# Mutations at the interface of a minibinder and a META domain protein

The target was a META domain-containing protein from an unclassified Lysobacter, possibly a single domain of it.

Target sequence: MKIQAAVLSCLLAGCAASQSGAPATSPPQLEGTTWSLATATDSKGVIAALVNKPGKPLSVQFEAGRIGVRETCNVLNGQYVLTGNTMKIDRMISTMMACEPALMQADSEIARQLEGSSKVDMAGEQLVLKTAQGATLSFDRK

Starting minibinder sequence: SYEKELDLGKDYILKLKIDKEKGEADASVIDKKTGKVYMKLHMIEDKNGWVAVPIDKPFSDSKDRDIQFKALGKAYEEIQKVLQ

Folding the sequences together gives this model.
């Protein structure tokens, strides 16, 4: 039984000339929140530099248009811009303290992961970042 | 004072000079291929731990930051051996 899809195809061709913008979705409200790292994985598995570091799980805080990192060796900080659910950080800057290598490696790794564009998914007590480097960082709300 | 050269990964050498009496150290990162100094870090022990003081090559990108952090970690290890 032939169904006349030709009418639908003609309507689709006509609609191409009236390109309208999709409705914007509200970005996740990151400002004023603080999160503790729960898991960190990439294509190779667990990101040991972030998960197995000495001390408390690292935390991130969003305040005054900036992301701050604590519970590593250094205090790291960067400006973030959120467009839809994409968070962009051009550069993380840091203090210049020296600690044991495992903590220095955590500094390097978290800064590397946060720089660039990440997809943000925030639902209740969980924040998930899918980083430009291909990692998934999951945080619990503090 | 205490001086040591260490491998800093595949591409760099770390030269350390530690003055334990002053609580200071100098760390030079040298490019293995060129023999040129890539960066210099002056380190000072204060109440919060060891801090690097700005030197002749300020950091400009994430690559320099990664090398800096690796150098500081290695320097910290050697400093702890010297200072107990």
């Amino acid at each position: 039984m032939k169904i006349q899809a030709a009418v639908l195809s003609c309507l689709l061709a006509g609609c191409a000339a009236s390109q309208s913008g999709a409705p914007a979705t509200s970005p996740p409200q990151l400002e004023g929140t603080t999160w503790s790292l729960a898991t960190a994985t990439d294509s190779k598995g667990v990101i040991a530099a972030l998960v197995n570091k000495p001390g408390k799980p690292l935390s991130v805080q969003f305040e005054a248009g900036r992301i701050g990192v604590r519970e590593t060796c250094n205090v790291l900080n960067g400006q973030y811009v959120l467009t839809g659910n994409t968070m962009k950080i051009d550069r993380m800057i840091s203090t210049m303290m020296a600690c044991e290598p495992a903590l220095m490696q955590a500094d390097s790794e978290i800064a590397r992961q946060l720089e660039g564009s990440s997809k943000v998914d925030m639902a209740g007590e969980q924040l998930v970042l899918k980083t430009a480097q291909g990692a998934t960082l999951s945080f619990d709300r503090k | 004072s205490y001086e040591k050269e260490l491998d800093l990964g595949k591409d760099y050498i770390l030269k350390l000079k530690i003055d334990k009496e002053k609580g200071e150290a100098d760390a030079s990162v040298i490019d293995k291929k060129t023999g040129k100094v890539y960066m210099k870090l002056h380190m000072i022990e204060d109440k919060n731990g060891w801090v690097a003081v700005p030197i002749d090559k300020p950091f400009s990108d994430s690559k320099d930051r990664d090398i800096q952090f690796k150098a500081l970690g290695k320097a910290y290890e050697e400093i702890q051996k010297v200072l107990q």

All structures and changes in binding were computational predictions, and none was measured in the laboratory.

## The binder's helix and fifth strand

Trial 1 made Q68Y/L72F in the helix of the starting binder, the initial working design. Q68 had rested on target M96, and L72 on target A98 and M104. Carrying both mutations, the binder formed a much weaker predicted interaction. It could not be placed reliably, possibly because two aromatic rings crowded this face of the helix.

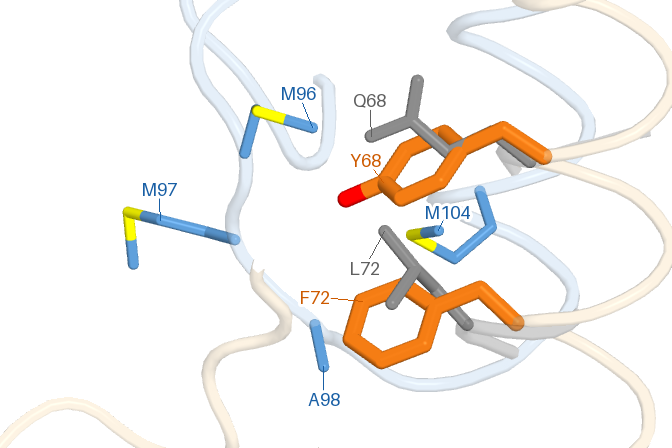
Binder Q68Y/L72F near target M96, A98 and M104, with old side chains gray, new ones orange and target residues blue. Throughout, dashed lines are the polar contacts of just the one model drawn; the discussion ignores those that don't recur across predictions.

Trial 2 built V51L/F69Y from the working design. V51, in the fifth strand, had grazed target M96 and M97, while helix residue F69 lay against target M104, D107 and S108. The variant was predicted to be by far the weaker binder. Its placement was uncertain, leaving no contacts to show which mutation mattered.

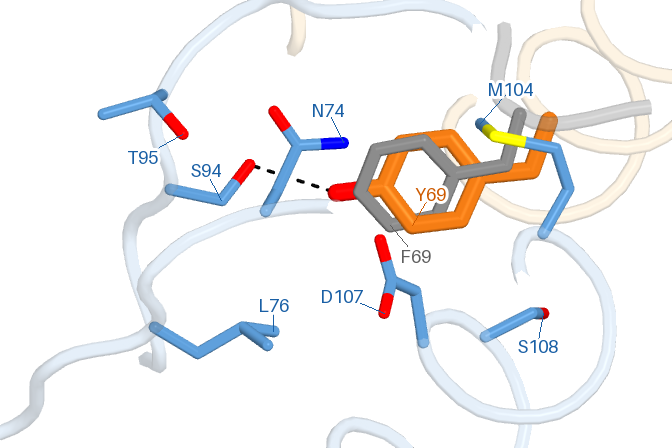
Binder F69Y beside target S94, M104, D107 and S108.

Trial 3 made F69Y/Y76L, this time also replacing the helix tyrosine that covered target A98, C99 and E100. Predicted affinity fell steeply. No dependable complex emerged, but leucine may have been too small to cover that stretch of target loop.

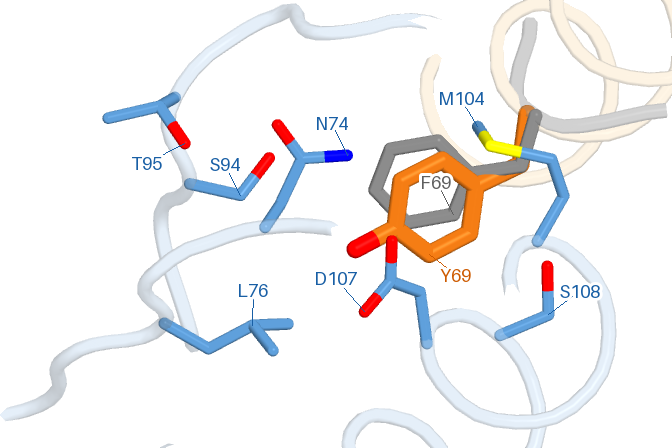
Binder F69Y near target M104, D107 and S108, with the variant overlaid on the earlier design's pose.

Trial 4 introduced A52Y/D64E. Strand residue A52 had touched target M96 and shared a backbone hydrogen bond with it, whereas helix residue D64 had no consistent partner. Once both were changed, the modelled interaction was undermined. Y52 kept alanine's contacts and reached target M97, but binder F59 lost touch with target M96. The larger side chain may have disturbed the fit around that methionine.

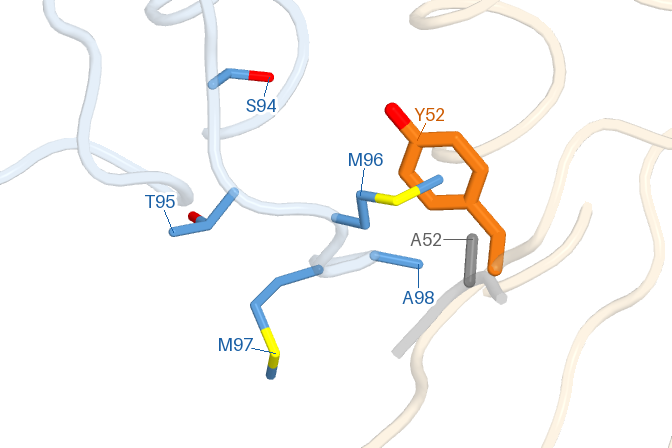
Binder A52Y alongside target S94 to A98.

## The early turns of the helix and the strands

Trial 5 made R65K/L72Y in the helix. R65 had formed a salt bridge with target E115, hydrogen-bonded to the target's M92 backbone and leaned on its A111. L72 had met target A98 and M104. With this pair, the predicted interaction was far weaker than the working design's, and the binder found no well-defined position. Lysine keeps the charge but lacks arginine's reach and branched hydrogen-bonding group, so it may not have served both polar partners. Tyrosine may also have been too bulky.

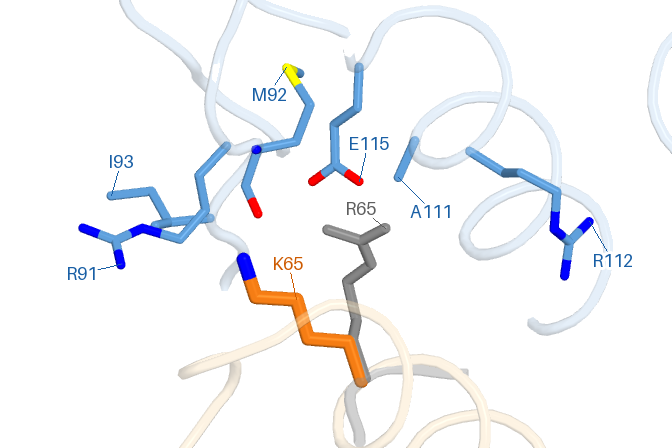
Binder R65K near target M92, A111 and E115, with the variant overlaid on the earlier design's pose.

Trial 6 built L41E/D66P. L41, in the fourth strand, had only brushed target M96, as helix residue D66 had target S108. The variant was the weaker predicted binder. Both faint contacts persisted and did not explain the loss, though proline could have strained the helix.

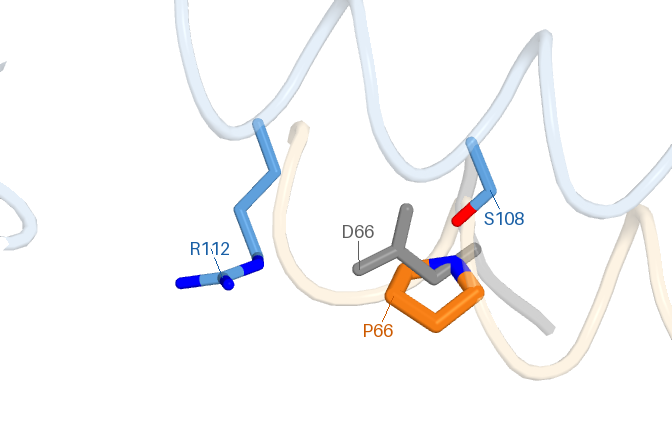
Binder D66P near target S108 and R112.

Trial 7 made N48P/A52L, altering a loop residue at the fringe of target M97 and the alanine paired with target M96. Computed affinity dropped sharply, and no trustworthy arrangement was found. Together with trial 4, this suggested limited room at binder position 52, although neither trial isolated it.

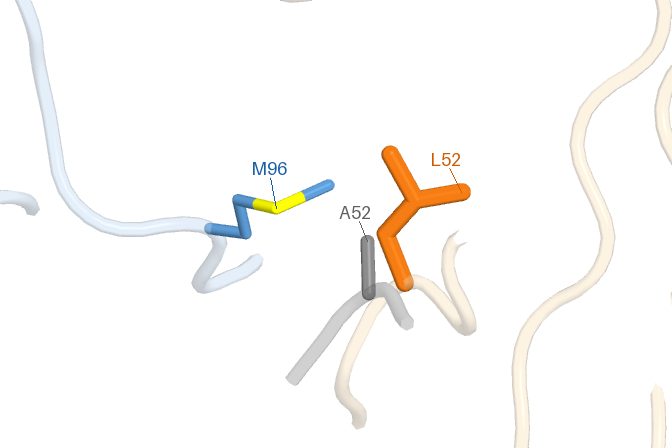
Binder A52L beside target M96.

Trial 8 introduced D66G/Q68E into the helix, where D66 had skimmed target S108 and Q68 had rested on target M96. The modelled interaction was severely undermined. G66 stayed marginally in contact, but E68 no longer held the methionine. A charge probably suited that nonpolar side chain poorly, and glycine may have loosened the helix. The starting sequence remained the working design.

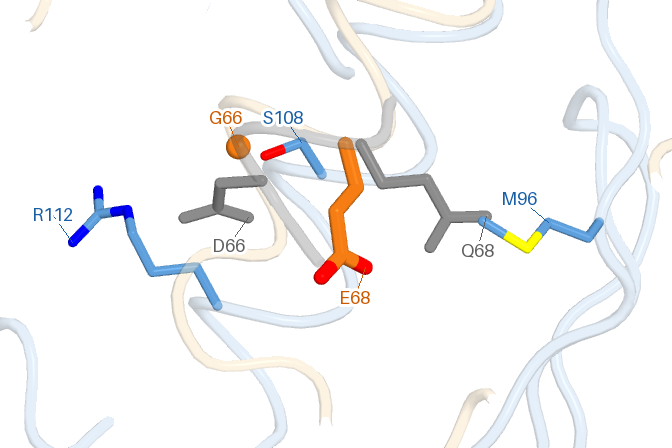
Binder D66G/Q68E with target M96, S108 and R112.

## The binder loop and the surroundings of target M96

Trial 9 made S60V/Q68M. Loop residue S60 had lightly touched target R91, and Q68 had lain against target M96. Carrying these mutations, the binder formed a stronger predicted interaction and became the working design. The V60 backbone hydrogen-bonded to target R91, and M68 kept the contact with target M96. A flexible, nonpolar methionine plausibly matched that partner better than glutamine, but either mutation could have supplied the gain.

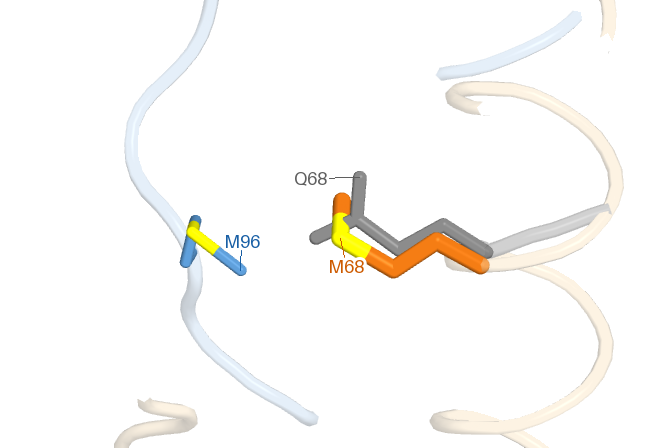
Binder Q68M against target M96.

Trial 10 built F59Y/F69S from the new working design. Loop residue F59 had contacted target M96, and F69 had spanned target M104, D107 and S108. The variant was expected to bind more weakly. Y59 had no stable contact and S69 retained only target M104, although binder R65 now reached target S108. Serine probably left bare much of the surface that the ring had covered.

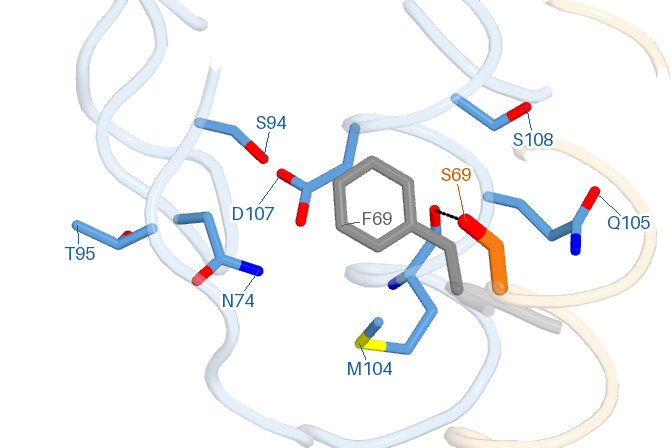
Binder F69S facing target M104, D107 and S108.

Trial 11 made A52P/P54A at two fifth-strand residues that both touched target M96. Predicted affinity fell a long way, and the binder's position became uncertain. Proline lacks an amide hydrogen and restricts the backbone, so it may have disrupted the pairing between binder position 52 and the target.

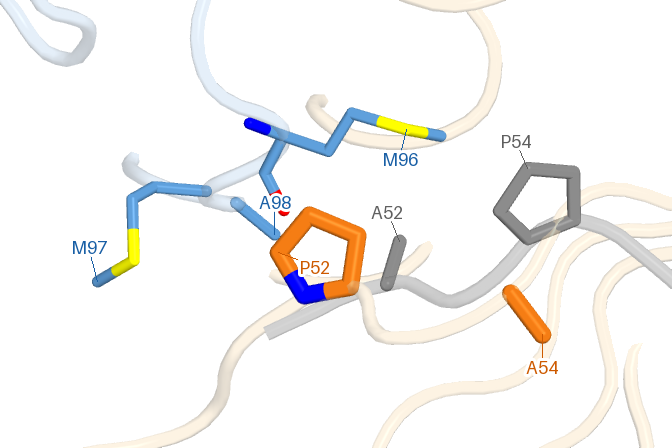
Binder A52P/P54A near target M96, M97 and A98, with the variant overlaid on the earlier design's pose.

Trial 12 introduced F59S/V60E, replacing the loop residues that met target M96 and R91, respectively. The modelled interaction was roughly preserved, and the working design was kept. S59 gave up the methionine contact, while E60 retained the backbone hydrogen bond. The F59 ring therefore seemed dispensable, unless glutamate near the target's arginine offset its loss.

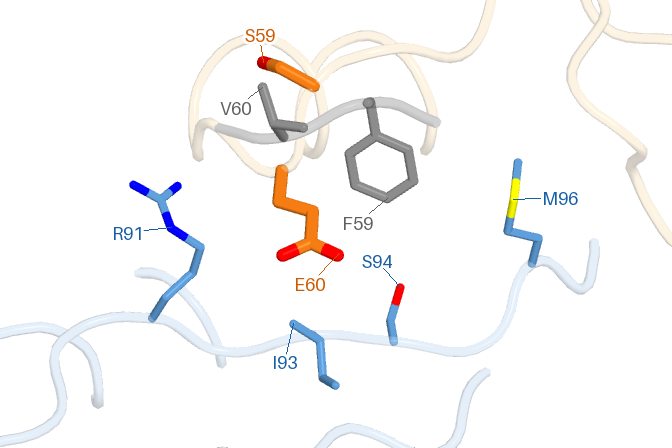
Binder F59S/V60E with target R91, I93, S94 and M96.

Trial 13 made N48Q/L72W. N48 had grazed target M97, and L72 had sat against target A98 and M104. The resulting binder formed a far weaker predicted interaction and could not be positioned with confidence. All three aromatic replacements of L72 had accompanied large losses, suggesting a leucine-sized space, although each came with a second mutation.

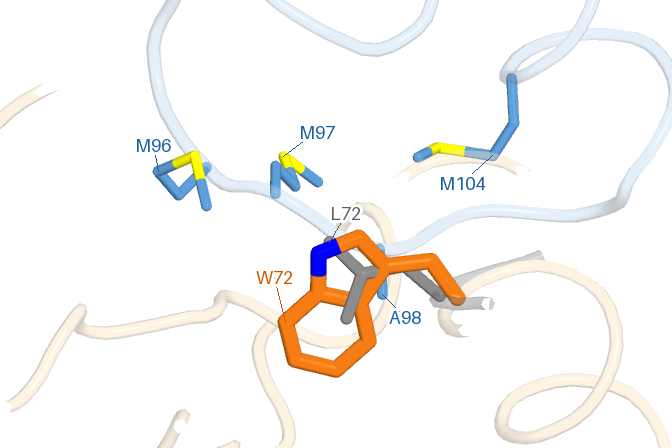
Binder L72W near target M96, A98 and M104.

Trial 14 built L41K/D61L. Strand residue L41 and loop residue D61 had made only glancing contact with target M96 and R91, respectively. The variant was a much weaker binder in the prediction. K41 settled on target M96, and L61 met target M92, I93 and S94, forming a backbone hydrogen bond with M92. Binder P58 also reached target I93, and the binder's F59 backbone paired with target S94. However, binder P54 left target M96, and binder R65 lost its hydrogen bond to target M92. The new loop contacts may have displaced more valuable ones.

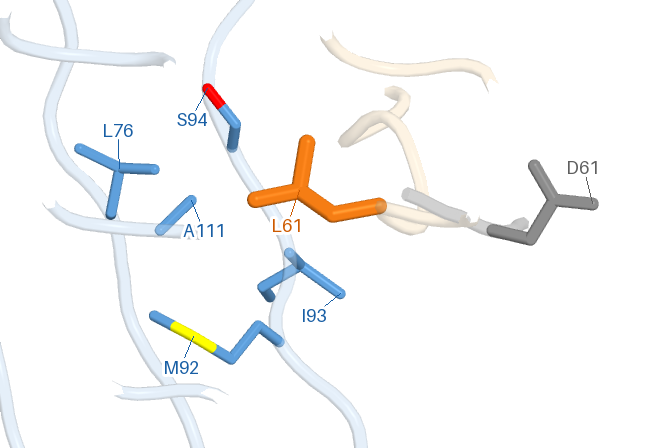
Binder D61L near target M92, I93 and S94, with the old binder overlaid on the new pose.

## The strands and helix near target M97 to M104

Trial 15 made I44Y/V51Q. I44, in the fourth strand, had no lasting target contact, while V51 lay against target M97. Predicted affinity climbed, and this variant became the working design. Y44 still had no steady partner and Q51 only brushed target M96 and M97, but binder W50 now packed against target A98. The benefit may have been indirect, through a better-seated strand, and could not be assigned to either mutation.

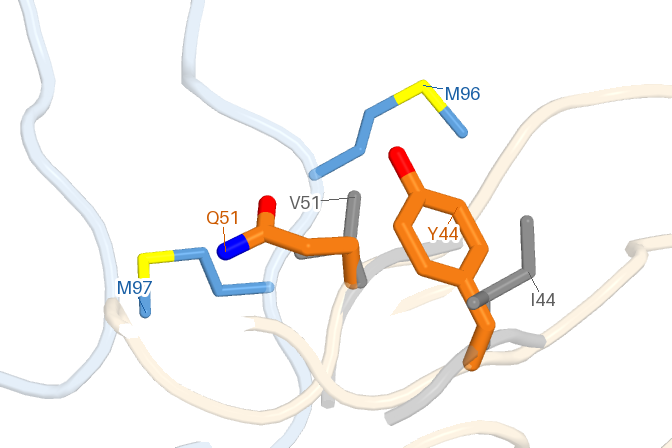
Binder I44Y/V51Q with target M96 and M97.

Trial 16 introduced W50V/F69Y. W50 had touched target A98 and paired with its backbone, and F69 had covered target S94, M104, D107 and S108. Once both were replaced, the computed interaction was greatly weakened. V50 kept both contacts and Y69 hydrogen-bonded to target S94 while retaining its other partners, though binder F59 left target M96. These small shifts did not explain so large a loss. Every variant with F69Y had fared badly, perhaps because burying a hydroxyl there was costly.

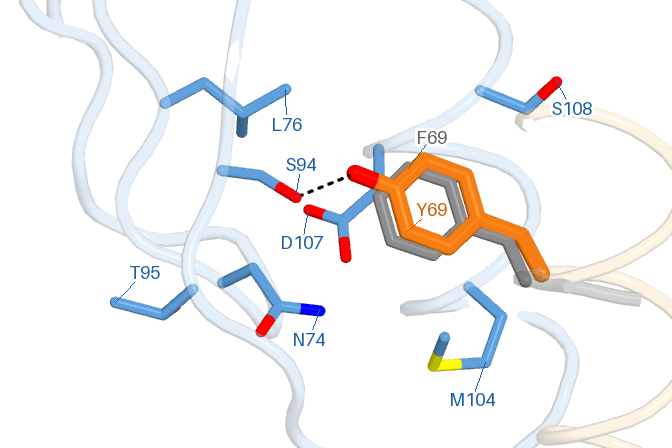
Binder F69Y among target N74, S94, M104, D107 and S108.

Trial 17 made G73A/Y76L in the helix. G73 had lain just within reach of target C99, P101 and M104, and Y76 had covered target A98 to E100. With these mutations, the predicted interaction was far weaker, and no reliable complex was obtained. An added methyl group may have held the helix away, while leucine, as in trial 3, may have been a poor substitute for the broad ring.

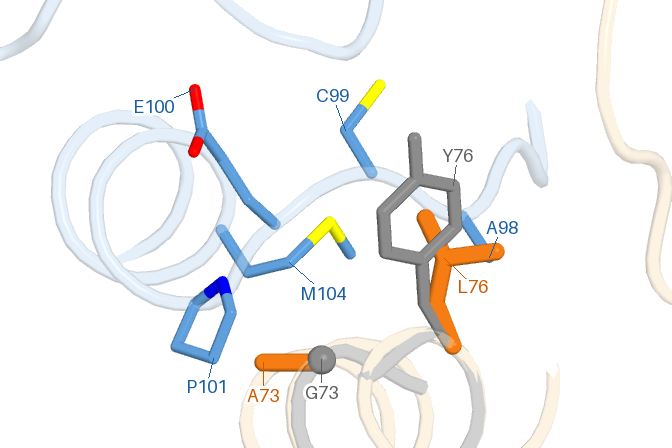
Binder G73A/Y76L near target A98 to P101 and M104, with the variant overlaid on the earlier design's pose.

## What the target wants from a binder

The best design came from trial 15 and carried I44Y/V51Q/S60V/Q68M. It was predicted to bind far better than the starting design, with a confidently modelled interface.

Final sequence: SYEKELDLGKDYILKLKIDKEKGEADASVIDKKTGKVYMKLHMYEDKNGWQAVPIDKPFVDSKDRDIMFKALGKAYEEIQKVLQ

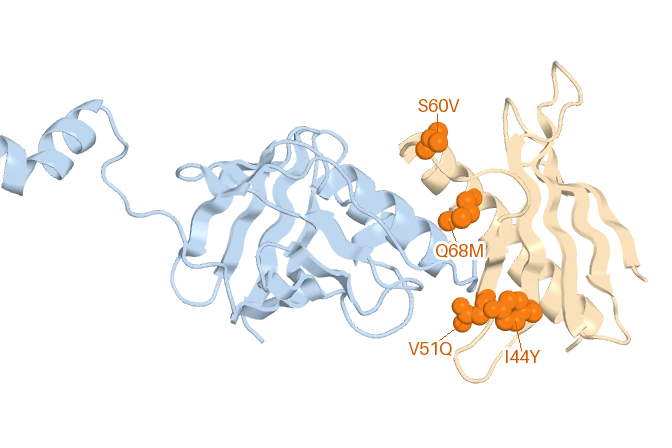
The whole final complex, with the target pale blue, the binder pale orange and side chains that differ from the start as orange spheres.

The predictions favored a binder strand whose backbone paired with target A98 and M96 through W50 and a small residue at position 52. They also favored nonpolar surroundings for target M96, supplied by binder A52, P54, M68 and the apparently replaceable F59.

Along the binder helix, the preferred residues were arginine at 65 for target E115 and the M92 backbone, phenylalanine at 69 against the target helix, and leucine at 72 against target A98 and M104. Glycine remained at 73, tyrosine at 76 covered target A98 to E100, and binder E77, which was never varied, rested on target P101.

Because mutations always came in pairs, each preference remained an inference. Within that limit, the predictions argued against larger residues or proline at binder position 52, lysine at 65, proline or glycine at 66, glutamate or tyrosine at 68, tyrosine or serine at 69, aromatic rings at 72, leucine at 76 and a charge at 41. They favored preserving the fit of the strand and helix over simply adding contacts.